Nanobody mutations at the surface of an ASCH domain

The target is an ASCH domain-containing protein from Alphaproteobacteria, and the sequence used may represent one domain of it.

Target sequence: MYFAYRGDARRDIRSLTTFEAILAGERTSTTRYPDWPGYGRWERLQPGEHVRFFEDRHMTGRFVDVVVDSIEPINLATCPAERLEAWSKAEGWSPAYGRRSGRQHGPGLQIRYRPV

Starting binder, a 120-residue nanobody: QVQLQESGGGLVQAGGSLRLSCAASGSISNVLLLGWYRQAPGKQRELVAAIISGGTRQYANSVKGRFTISRDNAANTVYLQMNSLKPEDTAVYYCNVLLRLDSRNTKDYWGQGTQVTVSS

Modelled complex:
């Protein structure tokens, strides 16, 4: 698996790239939607599974090994504000971006993890 | 500002050992990753071994069990102990430090590289 996404000006919360934020211990979950490429691999993850996250989509560069803590359904469009705020802290996206993403994509999976 | 200087490369027979060193000058604080990369001619640079923030050591599958990364904070130096060397380990080995400069910015620093050549 890999994270090629870079932060952009939409973030209200100061954050690094996805890879860097995971290394720093600041990003602790990732949300995936059924309409995204590769969703099936994320959907099949199990708690306790060890996963290698690559910085680069070619999977030849830097990586971080993580263990999956949980996989939970989330609807960012409709979830309670408390859940959205926790999501925002865990992923480094603004709550407003989360609501917009949820309205666009519908329900998804929140995969929580930690470096090992 | 950080400068990295590798040493310890050379020519070795297959099955032999080498120890690479990377001496850092300047301030090394808020380190996200300290690592060794290698690049063979005509190939992309690949991660060999790393120490990430929090101290966990990570290795490419091709070197696991043969290479050991370590750090001496007092000497401001990172090491790569390479045992059971194979011809496929032949490459230029680079030291890399990924530092967090502030809440939004990081900086990669790279050494000049040291050649490792493993003959059969």
């Amino acid at each position: 698996m890999y994270f090629a996404y870079r932060g952009d000006a939409r973030r209200d919360i100061r954050s690094l790239t996805t890879f860097e934020a995971i290394l720093a211990g600041e990003r602790t979950s990732t949300t995936r939607y059924p309409d995204w490429p590769g969703y099936g691999r994320w959907e099949r993850l199990q708690p306790g599974e060890h996963v290698r996250f690559f910085e680069d989509r070619h999977m030849t560069g830097r990586f971080v090994d993580v263990v999956v803590d949980s996989i939970e359904p989330i609807n960012l469009a409709t979830c309670p504000a408390e859940r959205l705020e926790a999501w925002s802290k865990a992923e480094g996206w603004s709550p407003a971006y989360g609501r917009r993403s949820g309205r666009q994509h519908g329900p998804g999976l929140q995969i929580r993890y930690r470096p090992v | 500002q950080v400068q990295l200087q590798e040493s310890g490369g050379g020519l070795v027979q297959a099955g032999g050992s080498l120890r690479l060193s990377c001496a850092a000058s300047g301030s090394i604080s808020n380190v996200l990753l300290l690592g060794w990369y290698r690049q063979a001619p005509g190939k992309q640079r690949e991660l060999v071994a790393a120490i990430i923030s929090g101290g966990t050591r990570q290795y490419a599958n091709s070197v696991k069990g043969r290479f050991t990364i370590s750090r001496d904070n007092a000497a401001n130096t990172v090491y790569l102990q390479m045992n059971s060397l194979k011809p496929e380990d032949t490459a230029v080995y680079y030291c890399n430090v990924l530092l967090r400069l502030d809440s939004r910015n990081t900086k990669d620093y790279w050494g000049q590289g040291t050649q490792v050549t493993v003959s059969s």

The site combines helical residues (F19, E20, L23, A24), strand residues (R52, F63, V64, D65, P115) and loop residues (S15, L16, E26, T60, G61, R62, V116). Numbering runs sequentially along each chain and follows no antibody scheme. All structures and outcomes here are computed, and none rests on a binding measurement.

Each round mutates the reference, meaning the best design so far, and is judged against it. All mutations are in the binder, and the starting nanobody is the first reference.

Round 1 combines L33I, S53G, R104Y and D108S, for a large predicted loss. In the reference, L33 in CDR1 rests on target L23, S53 in CDR2 hydrogen-bonds to that residue's backbone, and D108 in CDR3 forms a salt bridge with target R62. R104 only grazes target residues 14–16. The variant has no reliable pose, so its contacts are unknown, although removing the acid that pairs with R62 is a plausible cost.

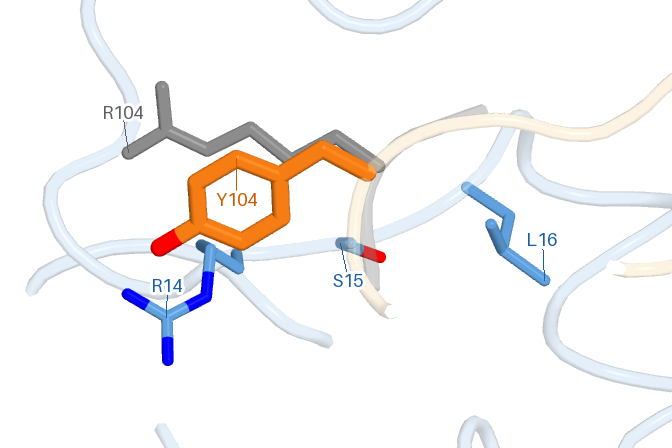
R104Y near target R14, S15 and L16, with the variant overlaid on the reference pose, the old side chain gray, the new one orange and target residues blue. In every panel, a dashed line is a polar contact in that particular model; the text follows the consensus of the predictions, so the two can differ.

Round 2 tests L33F, S53R, Q58N and R100L, and computed binding goes down sharply. Besides changing two neighbors of target L23, the set shortens Q58, a CDR2 residue lying against target V64. It also removes R100 of CDR3, which leans on target L16 and pairs with target E26. Leucine cannot form that salt bridge, but with no dependable pose the cause remains open.

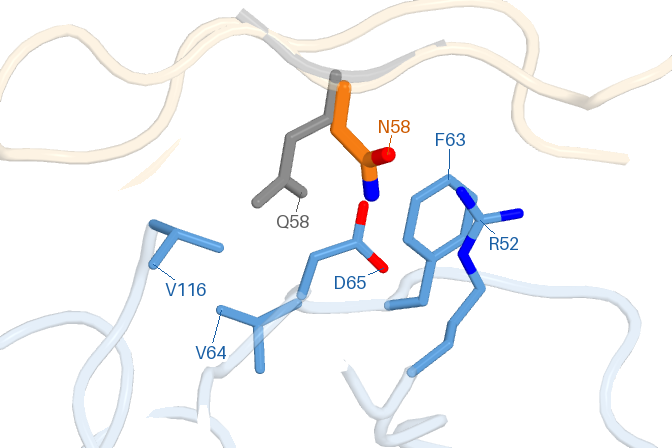
Q58N overlaid on the reference pose, with target R52, F63, V64, D65 and V116.

In round 3, N30R, Q58N, L98E and R100L are predicted to be highly damaging, and the binder again finds no settled position. N30 in CDR1 has no stable target contact to lose. L98 in CDR3 sits just within reach of target E20, L23 and R62, where a glutamate might be repelled by E20, compounding the loss of the R100 charge.

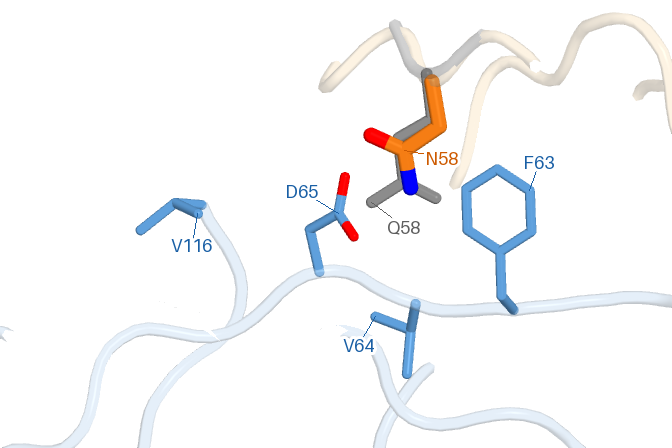
Q58N overlaid on the reference pose beside target F63, V64, D65 and V116.

With S53W and T106I in round 4, the modelled interaction gets much weaker. Both original residues are small and carry hydroxyls: S53 bonds to the backbone of target L23, and T106 in CDR3 touches and hydrogen-bonds to target E20. The larger, hydrophobic replacements probably cannot reproduce those bonds, though no trustworthy pose is available to check.

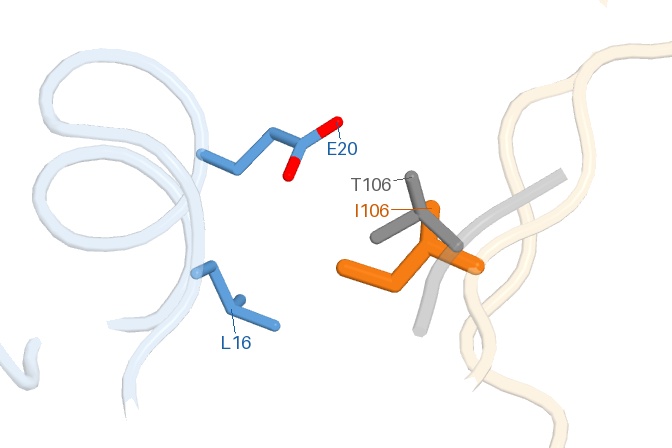
T106I overlaid on the reference pose near target L16 and E20.

Round 5 introduces L98N and R104S, giving a large predicted loss. Both CDR3 positions make only marginal contact in the reference, so the contacts do not explain why the variant cannot be placed reliably.

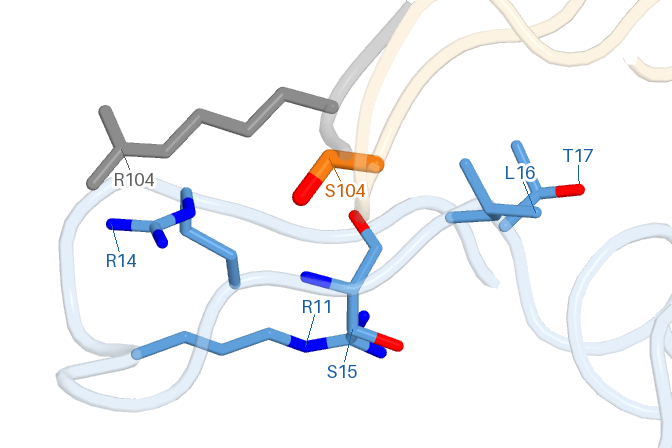
R104S overlaid on the reference pose, with target R11, R14, S15, L16 and T17.

Round 6 pairs L32F with Y59D, and computed binding goes down steeply. L32 in CDR1 fits against target E20, L23 and A24, while Y59 in CDR2 brushes target R52 and F63. A phenyl ring may crowd the helix, or aspartate may unsettle CDR2; the uncertain pose does not distinguish these. The starting design remains the reference.

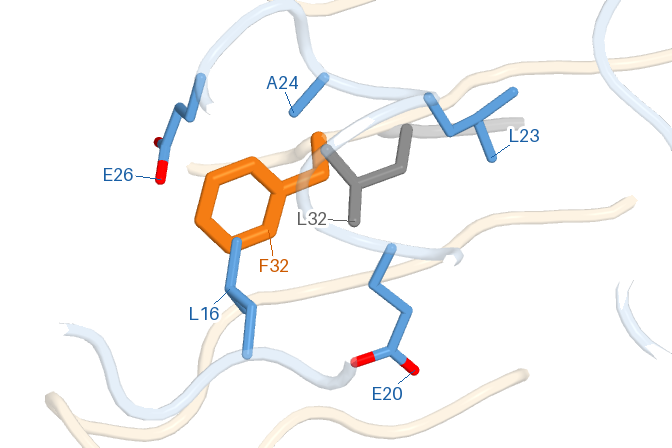
L32F with target L16, E20, L23, A24 and E26.

In round 7, L98F and S103R produce a large predicted gain. F98 lies firmly against target E20, L23 and R62, which leucine only skims, suggesting that the ring fills spare room. R103 in CDR3 hydrogen-bonds to the backbone of target I13, whereas serine only grazes residues 14–16. Either could contribute, and both enter the new reference.

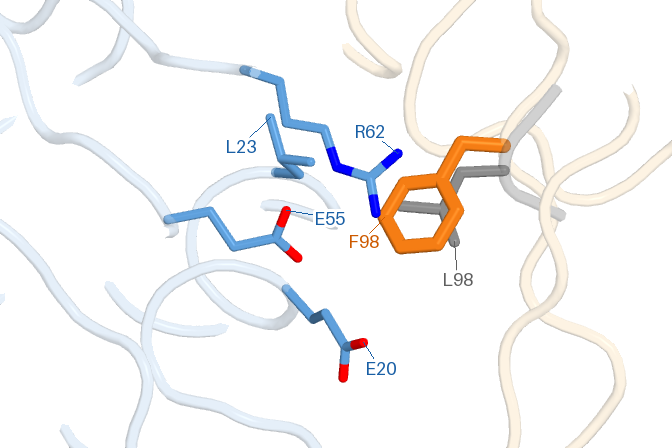
L98F among target E20, L23, E55 and R62.

Round 8 applies F98Q and D108E, and the modelled interaction gets far weaker, with no convincing pose. Glutamine gives up the aromatic surface against target E20, L23 and R62. Glutamate retains the charge at 108, but its extra length may misalign the salt bridge to target R62.

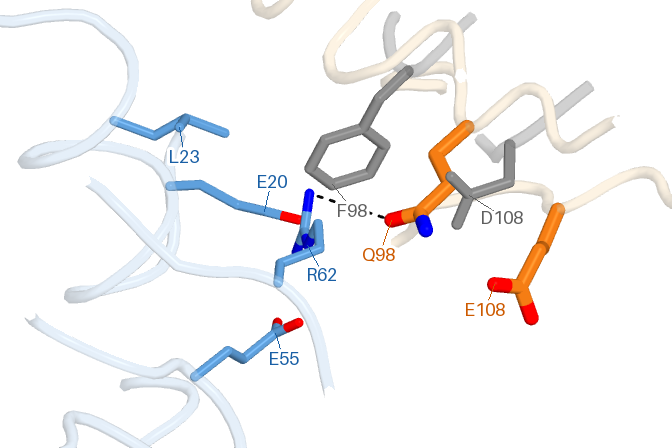
F98Q and D108E near target E20, L23, E55 and R62.

The round 9 set, S53A, N96T, F98Y and R100L, is predicted to be severely damaging. In this reference, S53 has little contact with target L23 and A24, and N96 has little with target R62. The likelier costs are the hydroxyl added to the closely packed F98 ring and the missing salt bridge to target E26, but the variant's placement is too uncertain to confirm either.

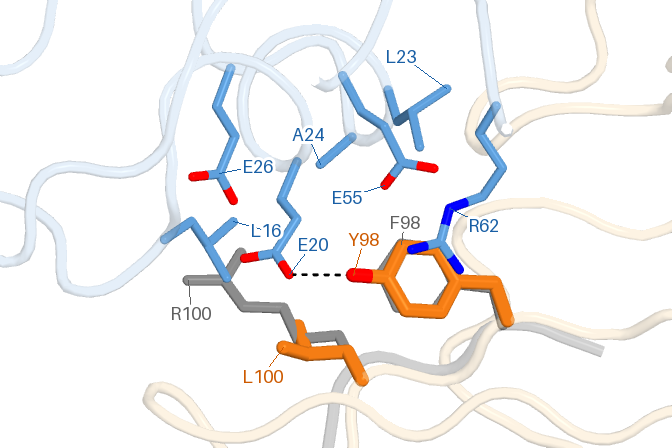
F98Y and R100L with target L16, E20, L23, A24, E26, E55 and R62.

Round 10 makes I52R, R100Q, R104H and T106S, a large predicted loss that leaves no reliable pose. I52 in CDR2 contacts target L23 and P115, a nonpolar setting that probably suits arginine poorly. The other mutations remove the charge facing target E26, replace the arginine resting on target S15, and trim the threonine against target E20.

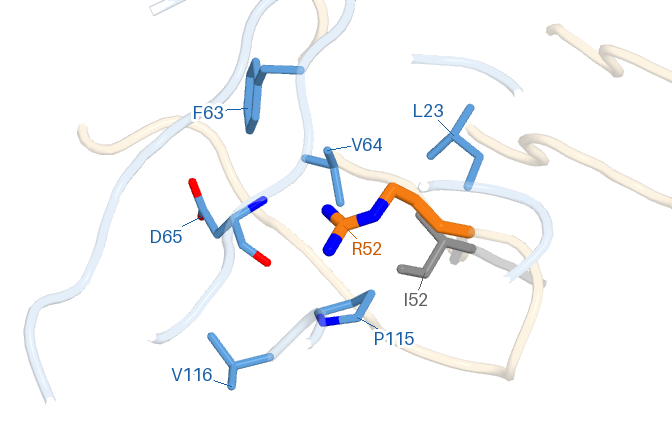
I52R overlaid on the reference pose, with target L23, F63, V64, D65, P115 and V116.

After L32I, I52Y, S53K and T106W in round 11, computed binding goes down heavily. The first three all border target L23, so they reshape much of the surface facing the helix at once. Tryptophan at 106 may also be too bulky beside target E20. No clear pose emerges, and the round 7 design stays the reference.

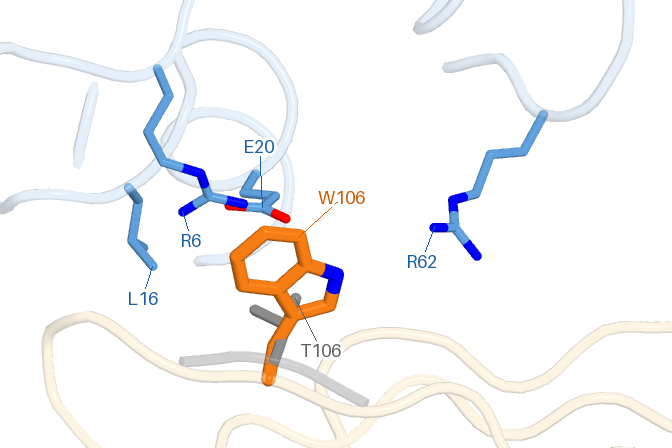
T106W overlaid on the reference pose near target R6, L16, E20 and R62.

Round 12 brings L33Y and T56G, which together are predicted to be advantageous. Y33 keeps the leucine's contacts with target L23 and R62, extends to target F63 and hydrogen-bonds to its backbone. Tyrosine suits such a spot, offering a ring for packing and a hydroxyl at its tip. G56 in CDR2 gives up most of the threonine's contact with target V116, while binder Q58 shifts its packing from target D65 to F63. The tyrosine is the likelier contributor, though it is not tested alone. Both mutations are carried forward.

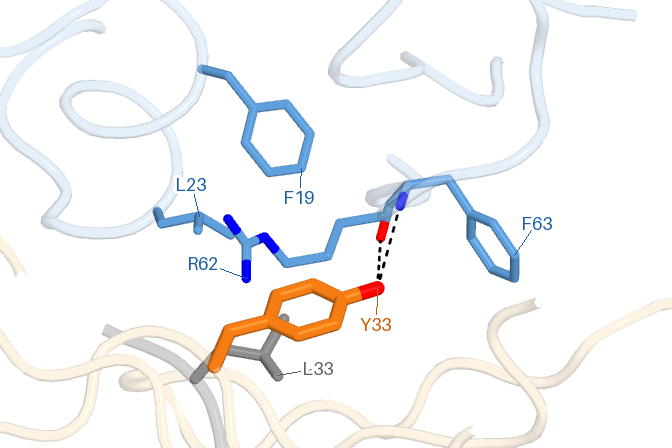
L33Y with target F19, L23, R62 and F63.

In round 13, R57K and Q58N make the modelled interaction weaker. Position 57 in CDR2 only brushes target V116 with either side chain. N58 keeps the glutamine's contact with target F63 and its hydrogen bond to the D65 backbone, but packs against D65 in place of V64. Losing that nonpolar contact may matter here.

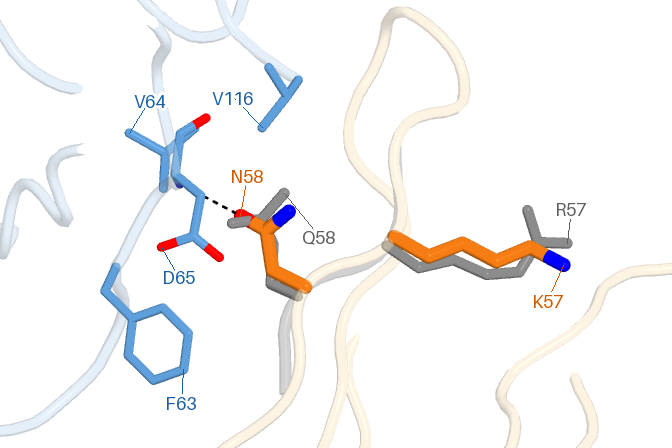
Q58N and R57K beside target F63, V64, D65 and V116.

Round 14 combines Q58N with R103S, for a predicted loss. N58 makes the same exchange of target V64 for D65. R103 no longer bonds to target I13 in this reference and, like serine, only skims target S15 and L16. The mutation shared with round 13 is a natural suspect, but both variants also remove an arginine.

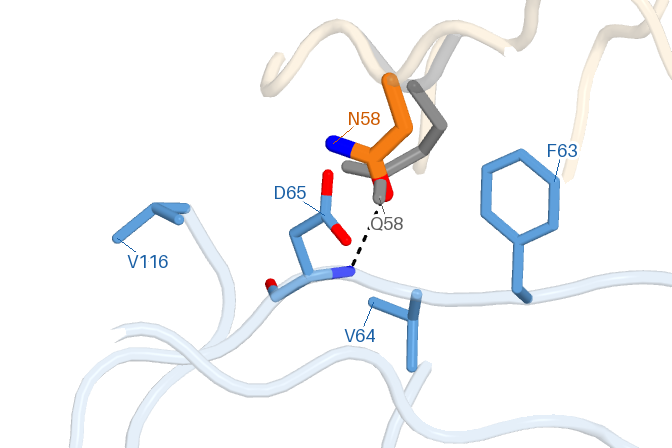
Q58N with target F63, V64, D65 and V116.

Round 15 tests F98W and R104D, and computed binding goes down. W98 retains the phenylalanine's contacts and reaches target F19, as binder Y33 now does. D104 stays against target S15 and adds a hydrogen bond to it, and binder Q58 picks up target D65. These added contacts do not account for the result; strain from the larger ring or the charge reversal at 104 might.

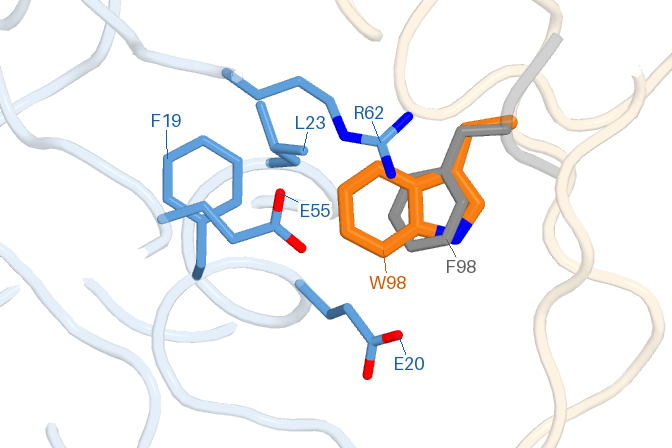
F98W among target F19, E20, L23, E55 and R62.

In round 16, Y33F, G56I, F98Q and R100L are predicted to be damaging. Without the hydroxyl, F33 loses both the backbone bond and the contact with target F63. Q98 replaces packing with hydrogen bonds to target E20 and R62, and L100 keeps target L16 but loses the E26 salt bridge. The binder's D108 salt bridge and S53 hydrogen bond also disappear. New contacts, including those of I56 with target P115 and V116, apparently do not compensate. The round 12 design remains the reference.

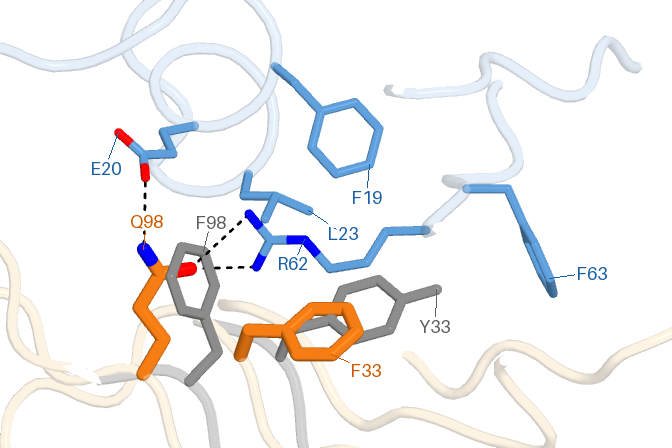
Y33F and F98Q with target F19, E20, L23, R62 and F63.

Round 17 introduces S53K, G54N, Q58N and F98L, and the modelled interaction gets stronger. K53 trades the serine's bond to the target L23 backbone for packing against target A24. N54 in CDR2 hydrogen-bonds to the backbone of target P115, where glycine has no steady contact. N58 again loses target V64, but now bonds to the backbones of both D65 and V116. L98 returns to marginal contact, while binder Y33 reaches target F19.

The added backbone bonds plausibly anchor CDR2 well enough to offset the lost ring at 98. Q58N and S53K both appear in earlier predicted losses, so their value may depend on their neighbors. All four mutations pass into the new reference.

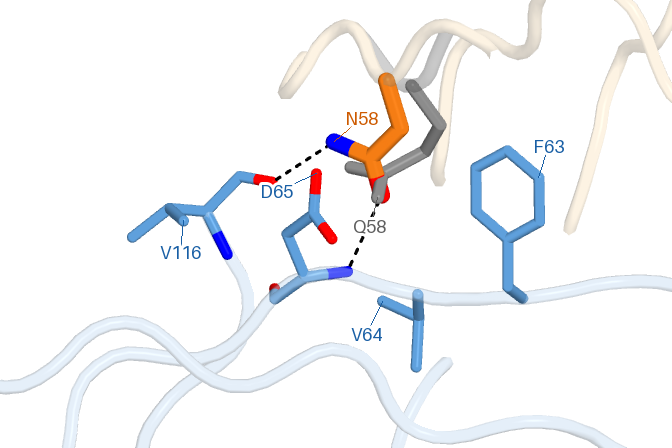
Q58N beside target F63, V64, D65 and V116.

Round 18 applies R104H and T106K, yielding a predicted loss. H104 withdraws from target S15. K106 replaces the threonine's hydrogen bond to target E20 with a salt bridge, and binder Y37 gains a hydrogen bond to target R62. A flexible lysine pairing may be worth less than the compact threonine contact, or the cost may lie at 104.

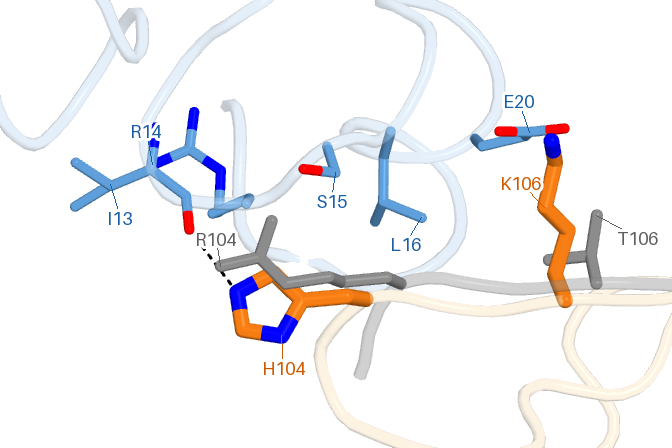
T106K and R104H with target I13, R14, S15, L16 and E20.

With N58Y and T106N in round 19, computed binding goes down sharply. Y58 touches target V64 and keeps a bond to the V116 backbone, but loses target F63 and D65. N106 lets go of target E20. The binder shifts, separating I52 from target V64 and P115, and K53 from target A24. The bulky tyrosine may displace CDR2 just as CDR3 loses an anchor.

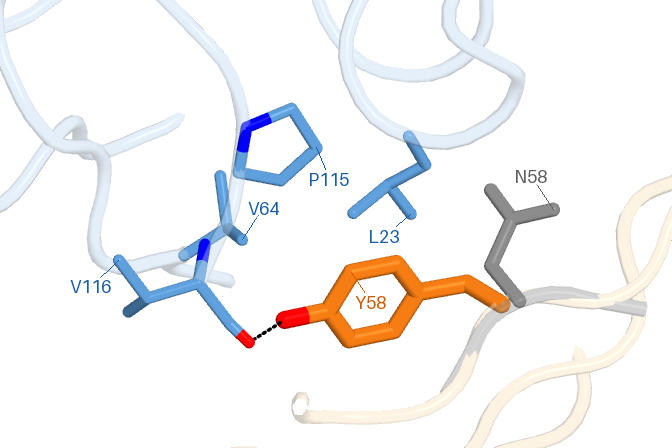
N58Y with target L23, V64, P115 and V116, the old binder overlaid on the new pose.

The round 17 design is the best overall, with a confidently modelled interface and a large predicted gain over the start. It carries L33Y, S53K, G54N, T56G, Q58N and S103R, with position 98 back at leucine.

Final sequence: QVQLQESGGGLVQAGGSLRLSCAASGSISNVLYLGWYRQAPGKQRELVAAIIKNGGRNYANSVKGRFTISRDNAANTVYLQMNSLKPEDTAVYYCNVLLRLDRRNTKDYWGQGTQVTVSS

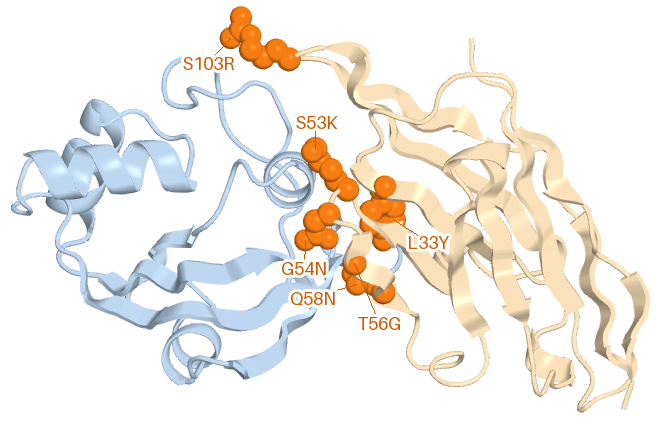
The final complex, with the target pale blue, the binder pale orange and the side chains that differ from the start as orange spheres.

The predictions favor a binder that covers the nonpolar patch around target L23 and secures its edges with polar contacts, although no mutation here is tested alone. Binder L32 and I52 supply moderately sized aliphatic side chains against that patch, and tyrosine at 33 adds both a ring and a bond to the target F63 backbone. In CDR2, asparagines at 54 and 58 engage the backbones of target P115, D65 and V116, accompanied by lysine at 53 against target A24. Framework Y37 and L47 rest on target R62 and F63, and binder Y59 and N61 hydrogen-bond to target R52.

In CDR3, the predictions favor arginine at 100 for target E26, threonine at 106 for target E20, aspartate at 108 for target R62 and arginine at 104 against target S15. Every variant altering one of these shows a predicted loss. Position 98 accepts leucine or phenylalanine, depending on context. The changes to avoid, on this computed evidence, are polar residues at 98, bulky or charged ones at 52, and large rings at 32, 58 or 106.